# Designing a minibinder for Dokdonia arginyl-tRNA synthetase

The target is arginyl-tRNA synthetase from Dokdonia.

Target sequence: MLLNVSYNNPDVKRKIDAEVGEAFGLRERIKQGGIGIGHLVITESSVQIQNFLALDKYRNKCNIELRPRGIIVGFRALLDSYALIIPYWKLNLYKGRAEEYSIYRDSYFIKIEAKAKDKKVHNFIKRILQEKAAQAPTNIDDL

Starting binder: NDEEELLEELEEKALDILEEIADDVSEDYDFDSGASNIEIKLEFDKDDPYLATATFETDEAEVVIFINLRDDSTKTRKYN

Co-folded model of the target and the binder:
Amino acid sequence: MLLNVSYNNPDVKRKIDAEVGEAFGLRERIKQGGIGIGHLVITESSVQIQNFLALDKYRNKCNIELRPRGIIVGFRALLDSYALIIPYWKLNLYKGRAEEYSIYRDSYFIKIEAKAKDKKVHNFIKRILQEKAAQAPTNIDDL
Amino acid sequence: NDEEELLEELEEKALDILEEIADDVSEDYDFDSGASNIEIKLEFDKDDPYLATATFETDEAEVVIFINLRDDSTKTRKYN
Repeated sequence: MLLNVSYNNPDVKRKIDAEVGEAFGLRERIKQGGIGIGHLVITESSVQIQNFLALDKYRNKCNIELRPRGIIVGFRALLDSYALIIPYWKLNLYKGRAEEYSIYRDSYFIKIEAKAKDKKVHNFIKRILQEKAAQAPTNIDDL
Repeated sequence: NDEEELLEELEEKALDILEEIADDVSEDYDFDSGASNIEIKLEFDKDDPYLATATFETDEAEVVIFINLRDDSTKTRKYN
């Protein structure tokens, strides 16, 4: 689900919270050592996202925020902020090329650079994959 | 042990204080404490566990809250 999040719209907030849960509070953010990662370099994205990014002179950057039941991939275009909302059960996250991670929700995707030395990026991706696995159904027929 | 229990209690108290003031500090120092790209850490003084420091680090600035857990007082400074 790709949303414009620029204006703190309560209907948009309600949709996000329904999909991935409410934002972690300050206490949990401190205990987890942070719930986000920023300044990720976008190497490729699906057409809808690429059309927004082509309008911005910024270096095609995004961030990722953890939520109780998924992740939010945020990026800016001109004066607006956009978010790709991905519950863990719809998340497809894998390393498709050396030094690159691919993040999919259905036909929407963002790929990010992850050089071998970028330990923070690799560790954050591992946290996402661990939580996705922890929330996966235990019955193999439900996969 | 009693020392470990005290440190846990002081941590919880510091977190309670931060939760009470975070919105006001964010407004006063013009940053979004809820933003996912802000690094947040809580540290206790090595020699005095009643003195805590919360740091909100952005790309452009660092906002530091000094917390005295004896009297629940706080003092905030912004470093650019």

None of these binders has been made or assayed; all structures and binding outcomes are predictions.

## D16A, S33P and L42Y

Problem: The starting binder is the first parent sequence. How does it respond to D16A in helix 1, S33P in a loop and L42Y in strand 1?

Solution: The variant is predicted to bind worse and is dropped. It cannot be placed reliably on the target, so its contacts are unknown. Alanine cannot reproduce Asp16's salt bridge to target Arg27, but any of the mutations could be responsible.

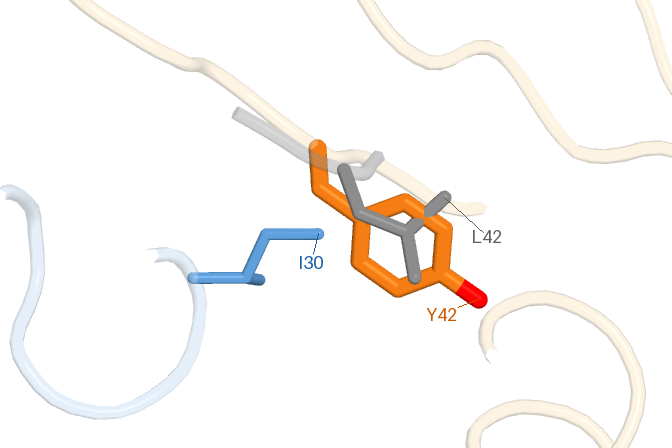
L42Y near target Ile30, overlaid on the parent's pose, with the old side chain gray, the new one orange and the target blue. These views use one predicted model apiece and draw its polar contacts as dashes; the text counts only contacts that most of the models share.

## E11Y, G34M and K75E

Problem: What follows from E11Y in helix 1, G34M in the loop and K75E in strand 4?

Solution: Computed binding goes up, and this becomes the parent sequence. The binder shifts: Tyr11 grazes target Ile30 and Lys31, Met34 brushes target Glu65, and Glu75 makes no lasting contact. Binder Ile40 trades target Leu26 for Gly34. A backbone hydrogen bond to target Arg29 and a salt bridge to target Lys31 disappear, so the contacts do not clearly explain the gain.

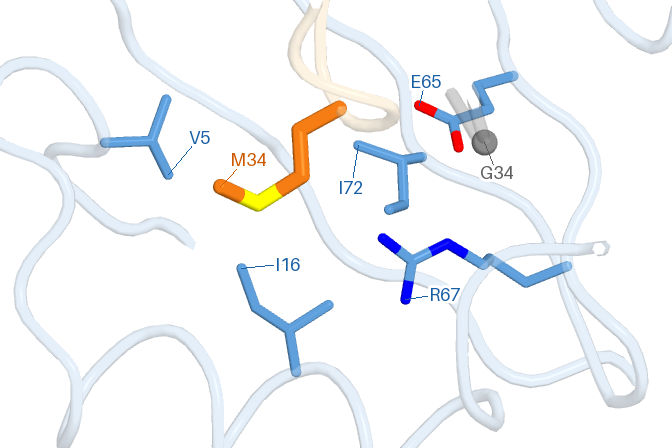
G34M near target residues including Glu65 and Arg67, with the earlier binder overlaid on the variant's pose.

## I38F and D59S

Problem: What do the loop mutations I38F and D59S do?

Solution: The variant ranks about the same, so the parent sequence stays. Phe38 rests against target Gly36, Ile37, Gly38 and Asn63, where isoleucine only skimmed the surface, and Ser59 remains marginal at target His39. More contact need not mean better predicted binding.

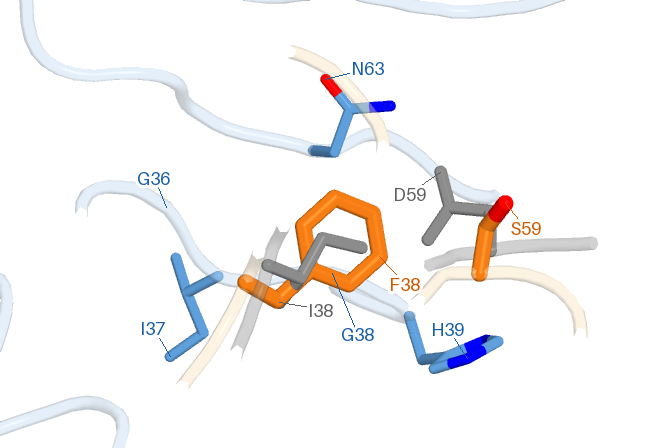
I38F and D59S beside target Gly36 to His39 and Asn63.

## M34L and D59P

Problem: How does the binder fare with M34L and D59P in its loops?

Solution: It ranks far worse, and both mutations are discarded. Met34 and Asp59 touch the target only lightly in the parent, and the variant has no dependable pose to compare. Proline may distort its loop, but its effect is not isolated.

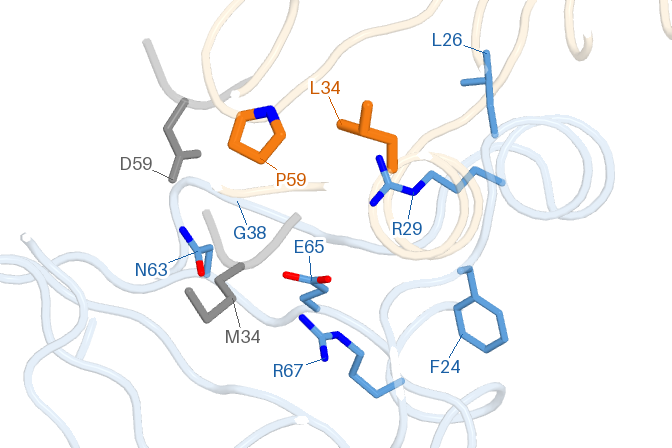
M34L and D59P overlaid on the parent's pose, near target residues including Leu26, Arg29, Gly38 and Glu65.

## S36V and I38A

Problem: What happens with S36V and I38A in the loop before strand 1?

Solution: The modelled interaction gets much stronger, and both mutations join the parent sequence. Unlike serine, which has no stable contact, binder Val36 lies against target Glu65 and forms a main-chain hydrogen bond with target Gly36. Binder Tyr11 settles against target Lys31, and binder Ile40 against target Gly33. The smaller Ala38 may let the loop approach this glycine-rich stretch, though neither mutation can be credited alone.

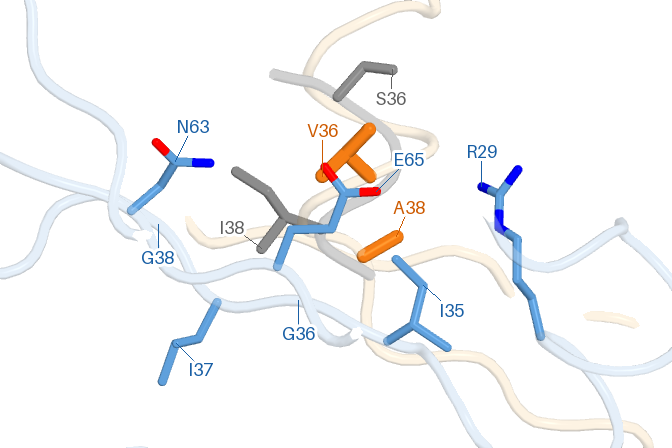
S36V and I38A with target Arg29, Ile35 to Gly38, Asn63 and Glu65.

## S33L

Problem: What is the effect of S33L alone, in the same loop?

Solution: This variant is predicted to bind far more tightly and becomes the parent sequence. Leu33 only brushes target Leu26, where serine had no lasting contact. Its neighbor Met34, however, now nestles against target Gly25 and Leu26 and hydrogen-bonds through its backbone to target Arg29. Leucine probably acts indirectly, by reshaping the loop.

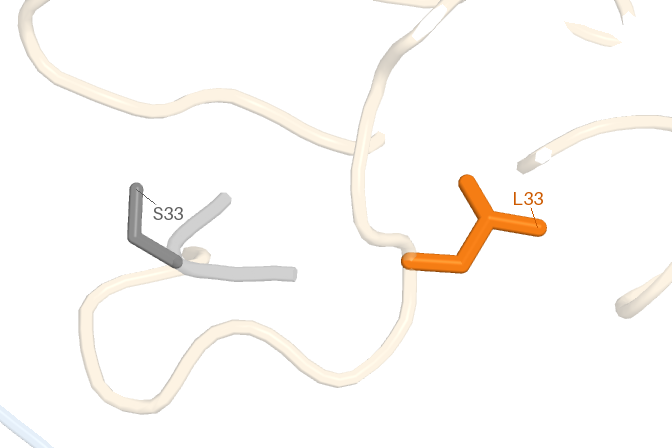
S33L, with the earlier binder overlaid on the variant's pose and no target residue near enough to draw.

## E12Y, I40Q and L42Y

Problem: How does E12Y in helix 1 combine with I40Q and L42Y in strand 1?

Solution: Computed binding goes down, and the parent sequence stands. Tyr12 exchanges a salt bridge with target Arg27 for contact with target Lys31. Gln40 bonds to the backbone of target Gly34 but loses the main-chain bond to Gly33. Binder residues 18 and 42 loosen from target Ile30, suggesting poorer burial of that nonpolar side chain.

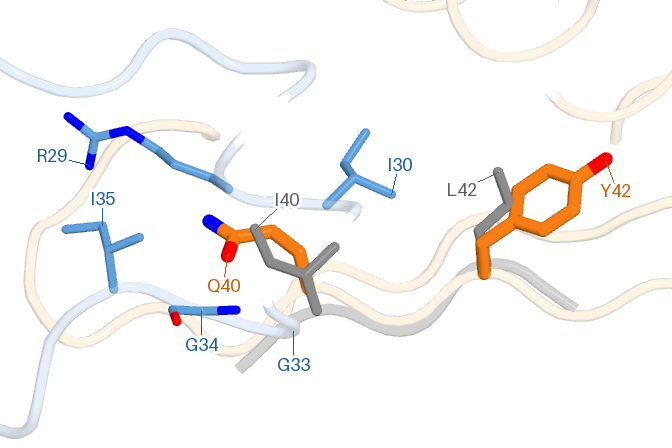
I40Q and L42Y with target Arg29, Ile30 and Gly33 to Ile35.

## E12M, E39T and I40K

Problem: What about E12M in helix 1 with E39T and I40K in strand 1?

Solution: The variant is predicted to bind much more weakly and is set aside. The salt bridges from binder Glu12 to target Arg27 and from binder Glu39 to target Lys120 vanish. Lys40 keeps its main-chain bond but brings positive charge beside target Arg29. Together, the mutations probably suit this basic surface poorly.

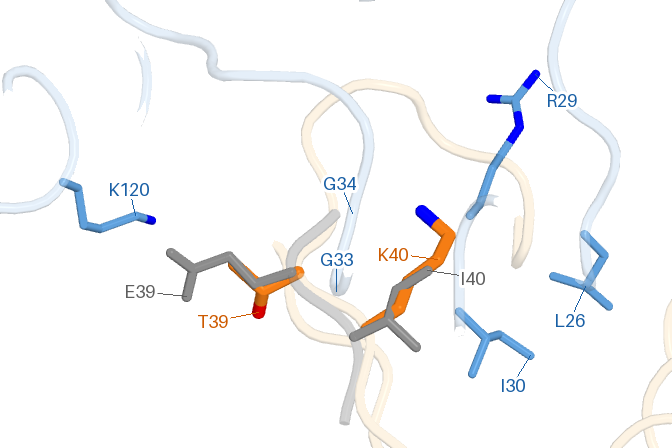
E39T and I40K among target residues including Arg29, Ile30 and Lys120.

## A38H and I40H

Problem: Where do A38H in the loop and I40H in strand 1 leave the binder?

Solution: It ranks far worse, so neither is kept. His38, like alanine, makes only glancing contact. His40 still meets target Arg29 and Ile30 but lacks the main-chain bond to target Gly33. A polar ring may fit here less well than branched isoleucine.

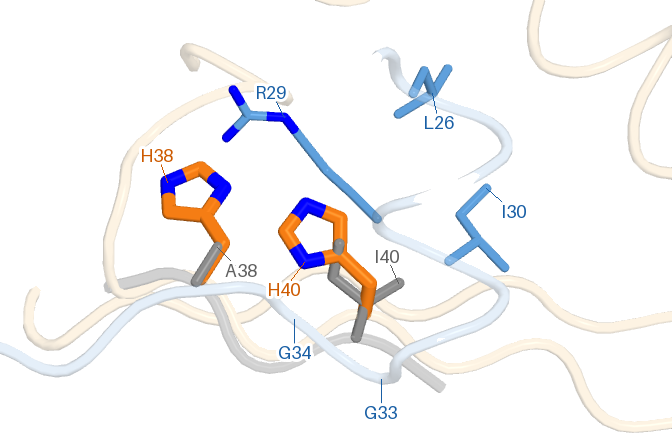
A38H and I40H with target Leu26, Arg29, Ile30, Gly33 and Gly34.

## M34S, V36S and A61K

Problem: What results from M34S and V36S in the loop, plus A61K in strand 3?

Solution: The modelled interaction gets much weaker, and the parent sequence is retained. Ser34 gives up methionine's packing against target Gly25, Leu26 and Arg29, along with its backbone hydrogen bond. Ser36 no longer reaches target Asn63, while binder position 61 stays out of contact. Lost loop packing is the likeliest cause.

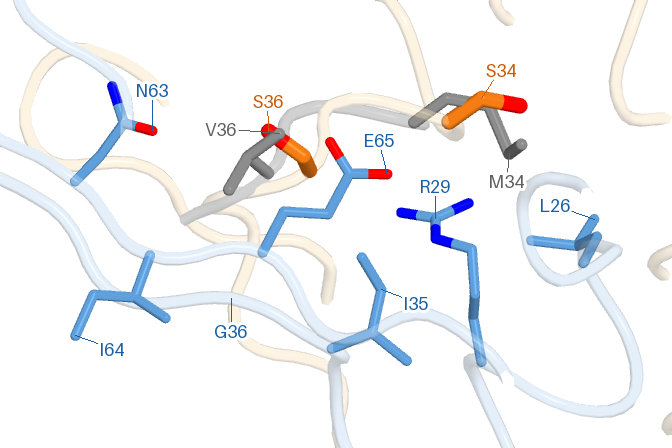
M34S and V36S among target residues including Leu26, Arg29, Asn63 and Glu65.

## L15S, A35E and V36A

Problem: How does a variant with L15S in helix 1 and A35E and V36A in the loop compare?

Solution: It is predicted to bind worse and goes no further. Leu15 spans target Arg27, Ile30 and Lys31, whereas serine reaches only Arg27. Ala36 loses target Asn63, and Glu35, like alanine, merely skims target Arg29. Both shortened side chains plausibly leave gaps.

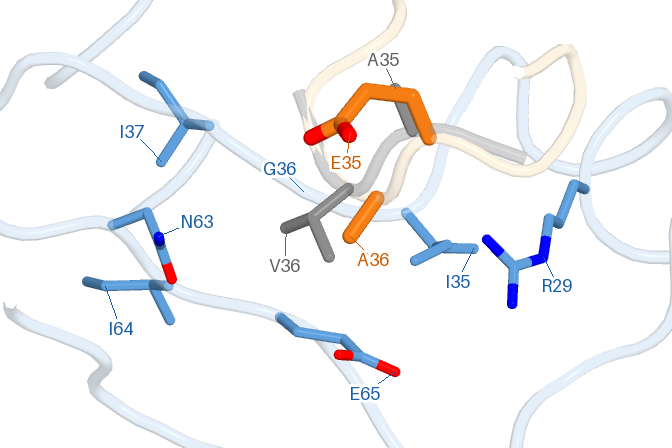
A35E and V36A near target residues including Arg29, Gly36, Asn63 and Glu65.

## M34N, V36S and I40P

Problem: What if M34N and V36S in the loop accompany I40P in strand 1?

Solution: Computed binding goes down sharply, and the variant is dropped. Asn34 only grazes target Leu26 and Arg29, and Ser36 loses the bond to target Gly36. Pro40 loses the bond to target Gly33, as might be expected of a residue without a backbone NH. New hydrogen bonds from binder Leu33 and Ala35 to target Arg29 apparently cannot compensate.

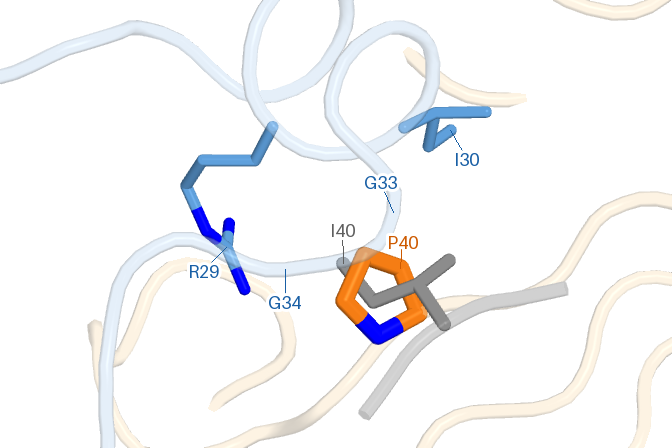
I40P with target Arg29, Ile30, Gly33 and Gly34.

## M34A

Problem: What does the loop mutation M34A do by itself?

Solution: The variant ranks worse, so Met34 stays. Alanine preserves the backbone hydrogen bond to target Arg29 but not the packing against target Gly25, Leu26 and Arg29. This suggests that methionine's long, flexible side chain contributes in its own right.

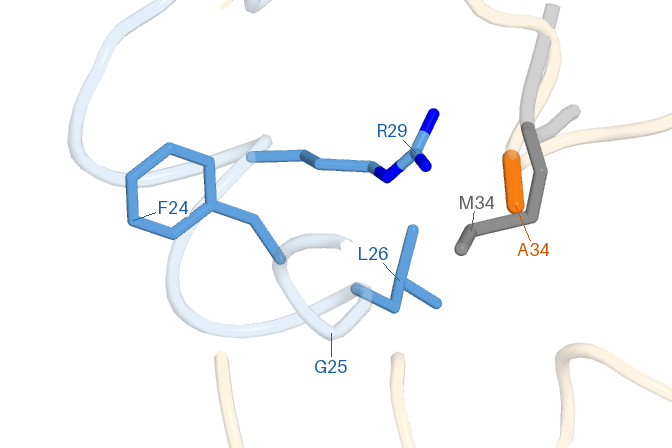
M34A with target Phe24, Gly25, Leu26 and Arg29.

## V36P and N37D

Problem: How do the adjacent loop mutations V36P and N37D affect the binder?

Solution: The modelled interaction gets weaker, and neither is carried forward. Pro36 keeps the main-chain bond to target Gly36 but loses target Asn63. Asp37 holds on to target Ile37 and adds Gly38. The cost could lie in lost packing, proline's rigidity or the new charge.

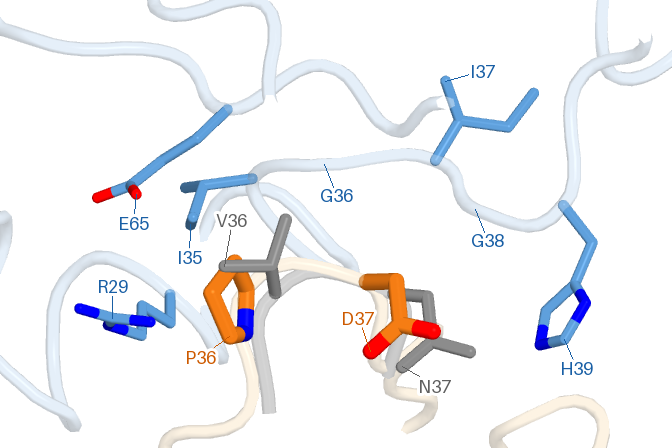
V36P and N37D with target Arg29, Ile35 to His39 and Glu65.

## I40L

Problem: I40L swaps one isomer for another in strand 1. What is the outcome?

Solution: The variant is predicted to bind more weakly, and Ile40 remains. Leucine retains the bond to target Gly33 but loses contact with target Gly34. Packing also lapses between binder Phe56 and target Ile30, and between binder Glu39 and target Lys120. Shape therefore seems to matter here as well as hydrophobicity.

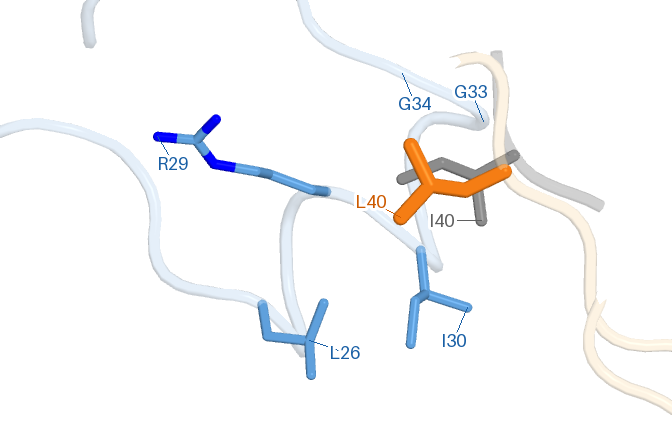
I40L with target Leu26, Arg29, Ile30, Gly33 and Gly34.

## L18M, V36I and K46E

Problem: What comes of L18M in helix 1 with V36I and K46E in loops?

Solution: Computed binding is essentially unchanged, and the parent sequence stays. Met18 covers target Ile30 as leucine does, Ile36 keeps valine's contacts while also resting on target Gly36, and binder position 46 has no stable contact either way. Similar nonpolar side chains appear tolerated at 18 and 36.

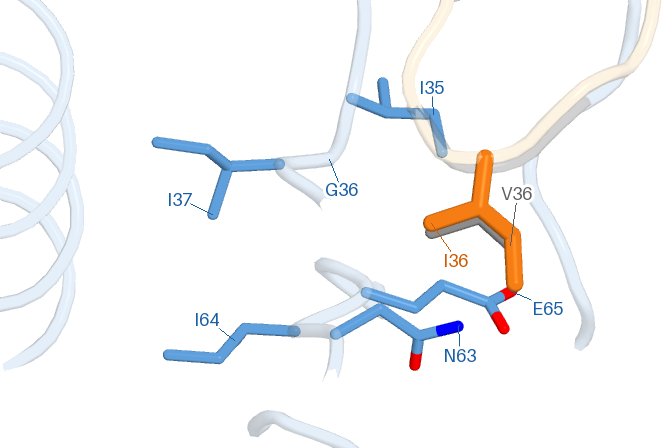
V36I with target Ile35 to Ile37 and Asn63 to Glu65.

## What this target wants from a binder

The best design carries E11Y, S33L, G34M, S36V, I38A and K75E. It ranks far better than the start, with a confidently predicted interface.

Final sequence: NDEEELLEELYEKALDILEEIADDVSEDYDFDLMAVNAEIKLEFDKDDPYLATATFETDEAEVVIFINLRDDSTETRKYN

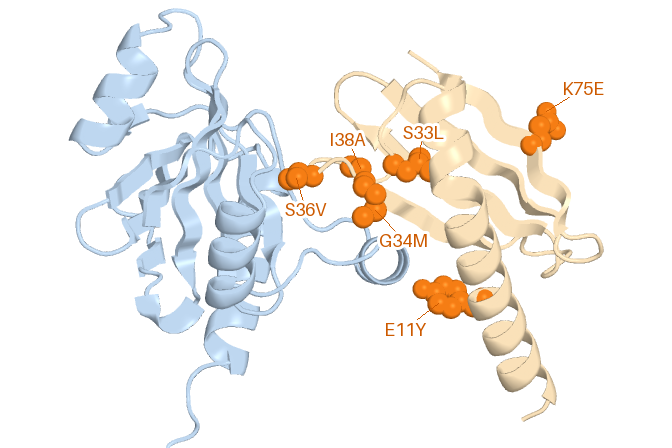
The whole complex, with the target pale blue, the binder pale orange and side chains that differ from the start as orange spheres.

The predictions favor acidic binder residues facing the target's basic ones: Glu12, Asp16 and Glu19 at Arg27, and Glu39 at Lys120. They also favor nonpolar cover for target Ile30, supplied by binder Leu15, Leu18, Ile40, Leu42 and Phe56.

Single mutations give the clearest support to binder Leu33, Met34 and Ile40. Combined mutations suggest a beta-branched valine or isoleucine at binder position 36, reaching target Asn63 and Glu65, with the backbones of binder residues 36 and 40 bonded to the target's glycine-rich loop.

The predictions argue against shortening Met34 or replacing Ile40, even with leucine. Variants that remove salt-bridging acids, shrink Leu15 or Val36, or introduce proline at the interface also rank worse, although those mutations always come with others.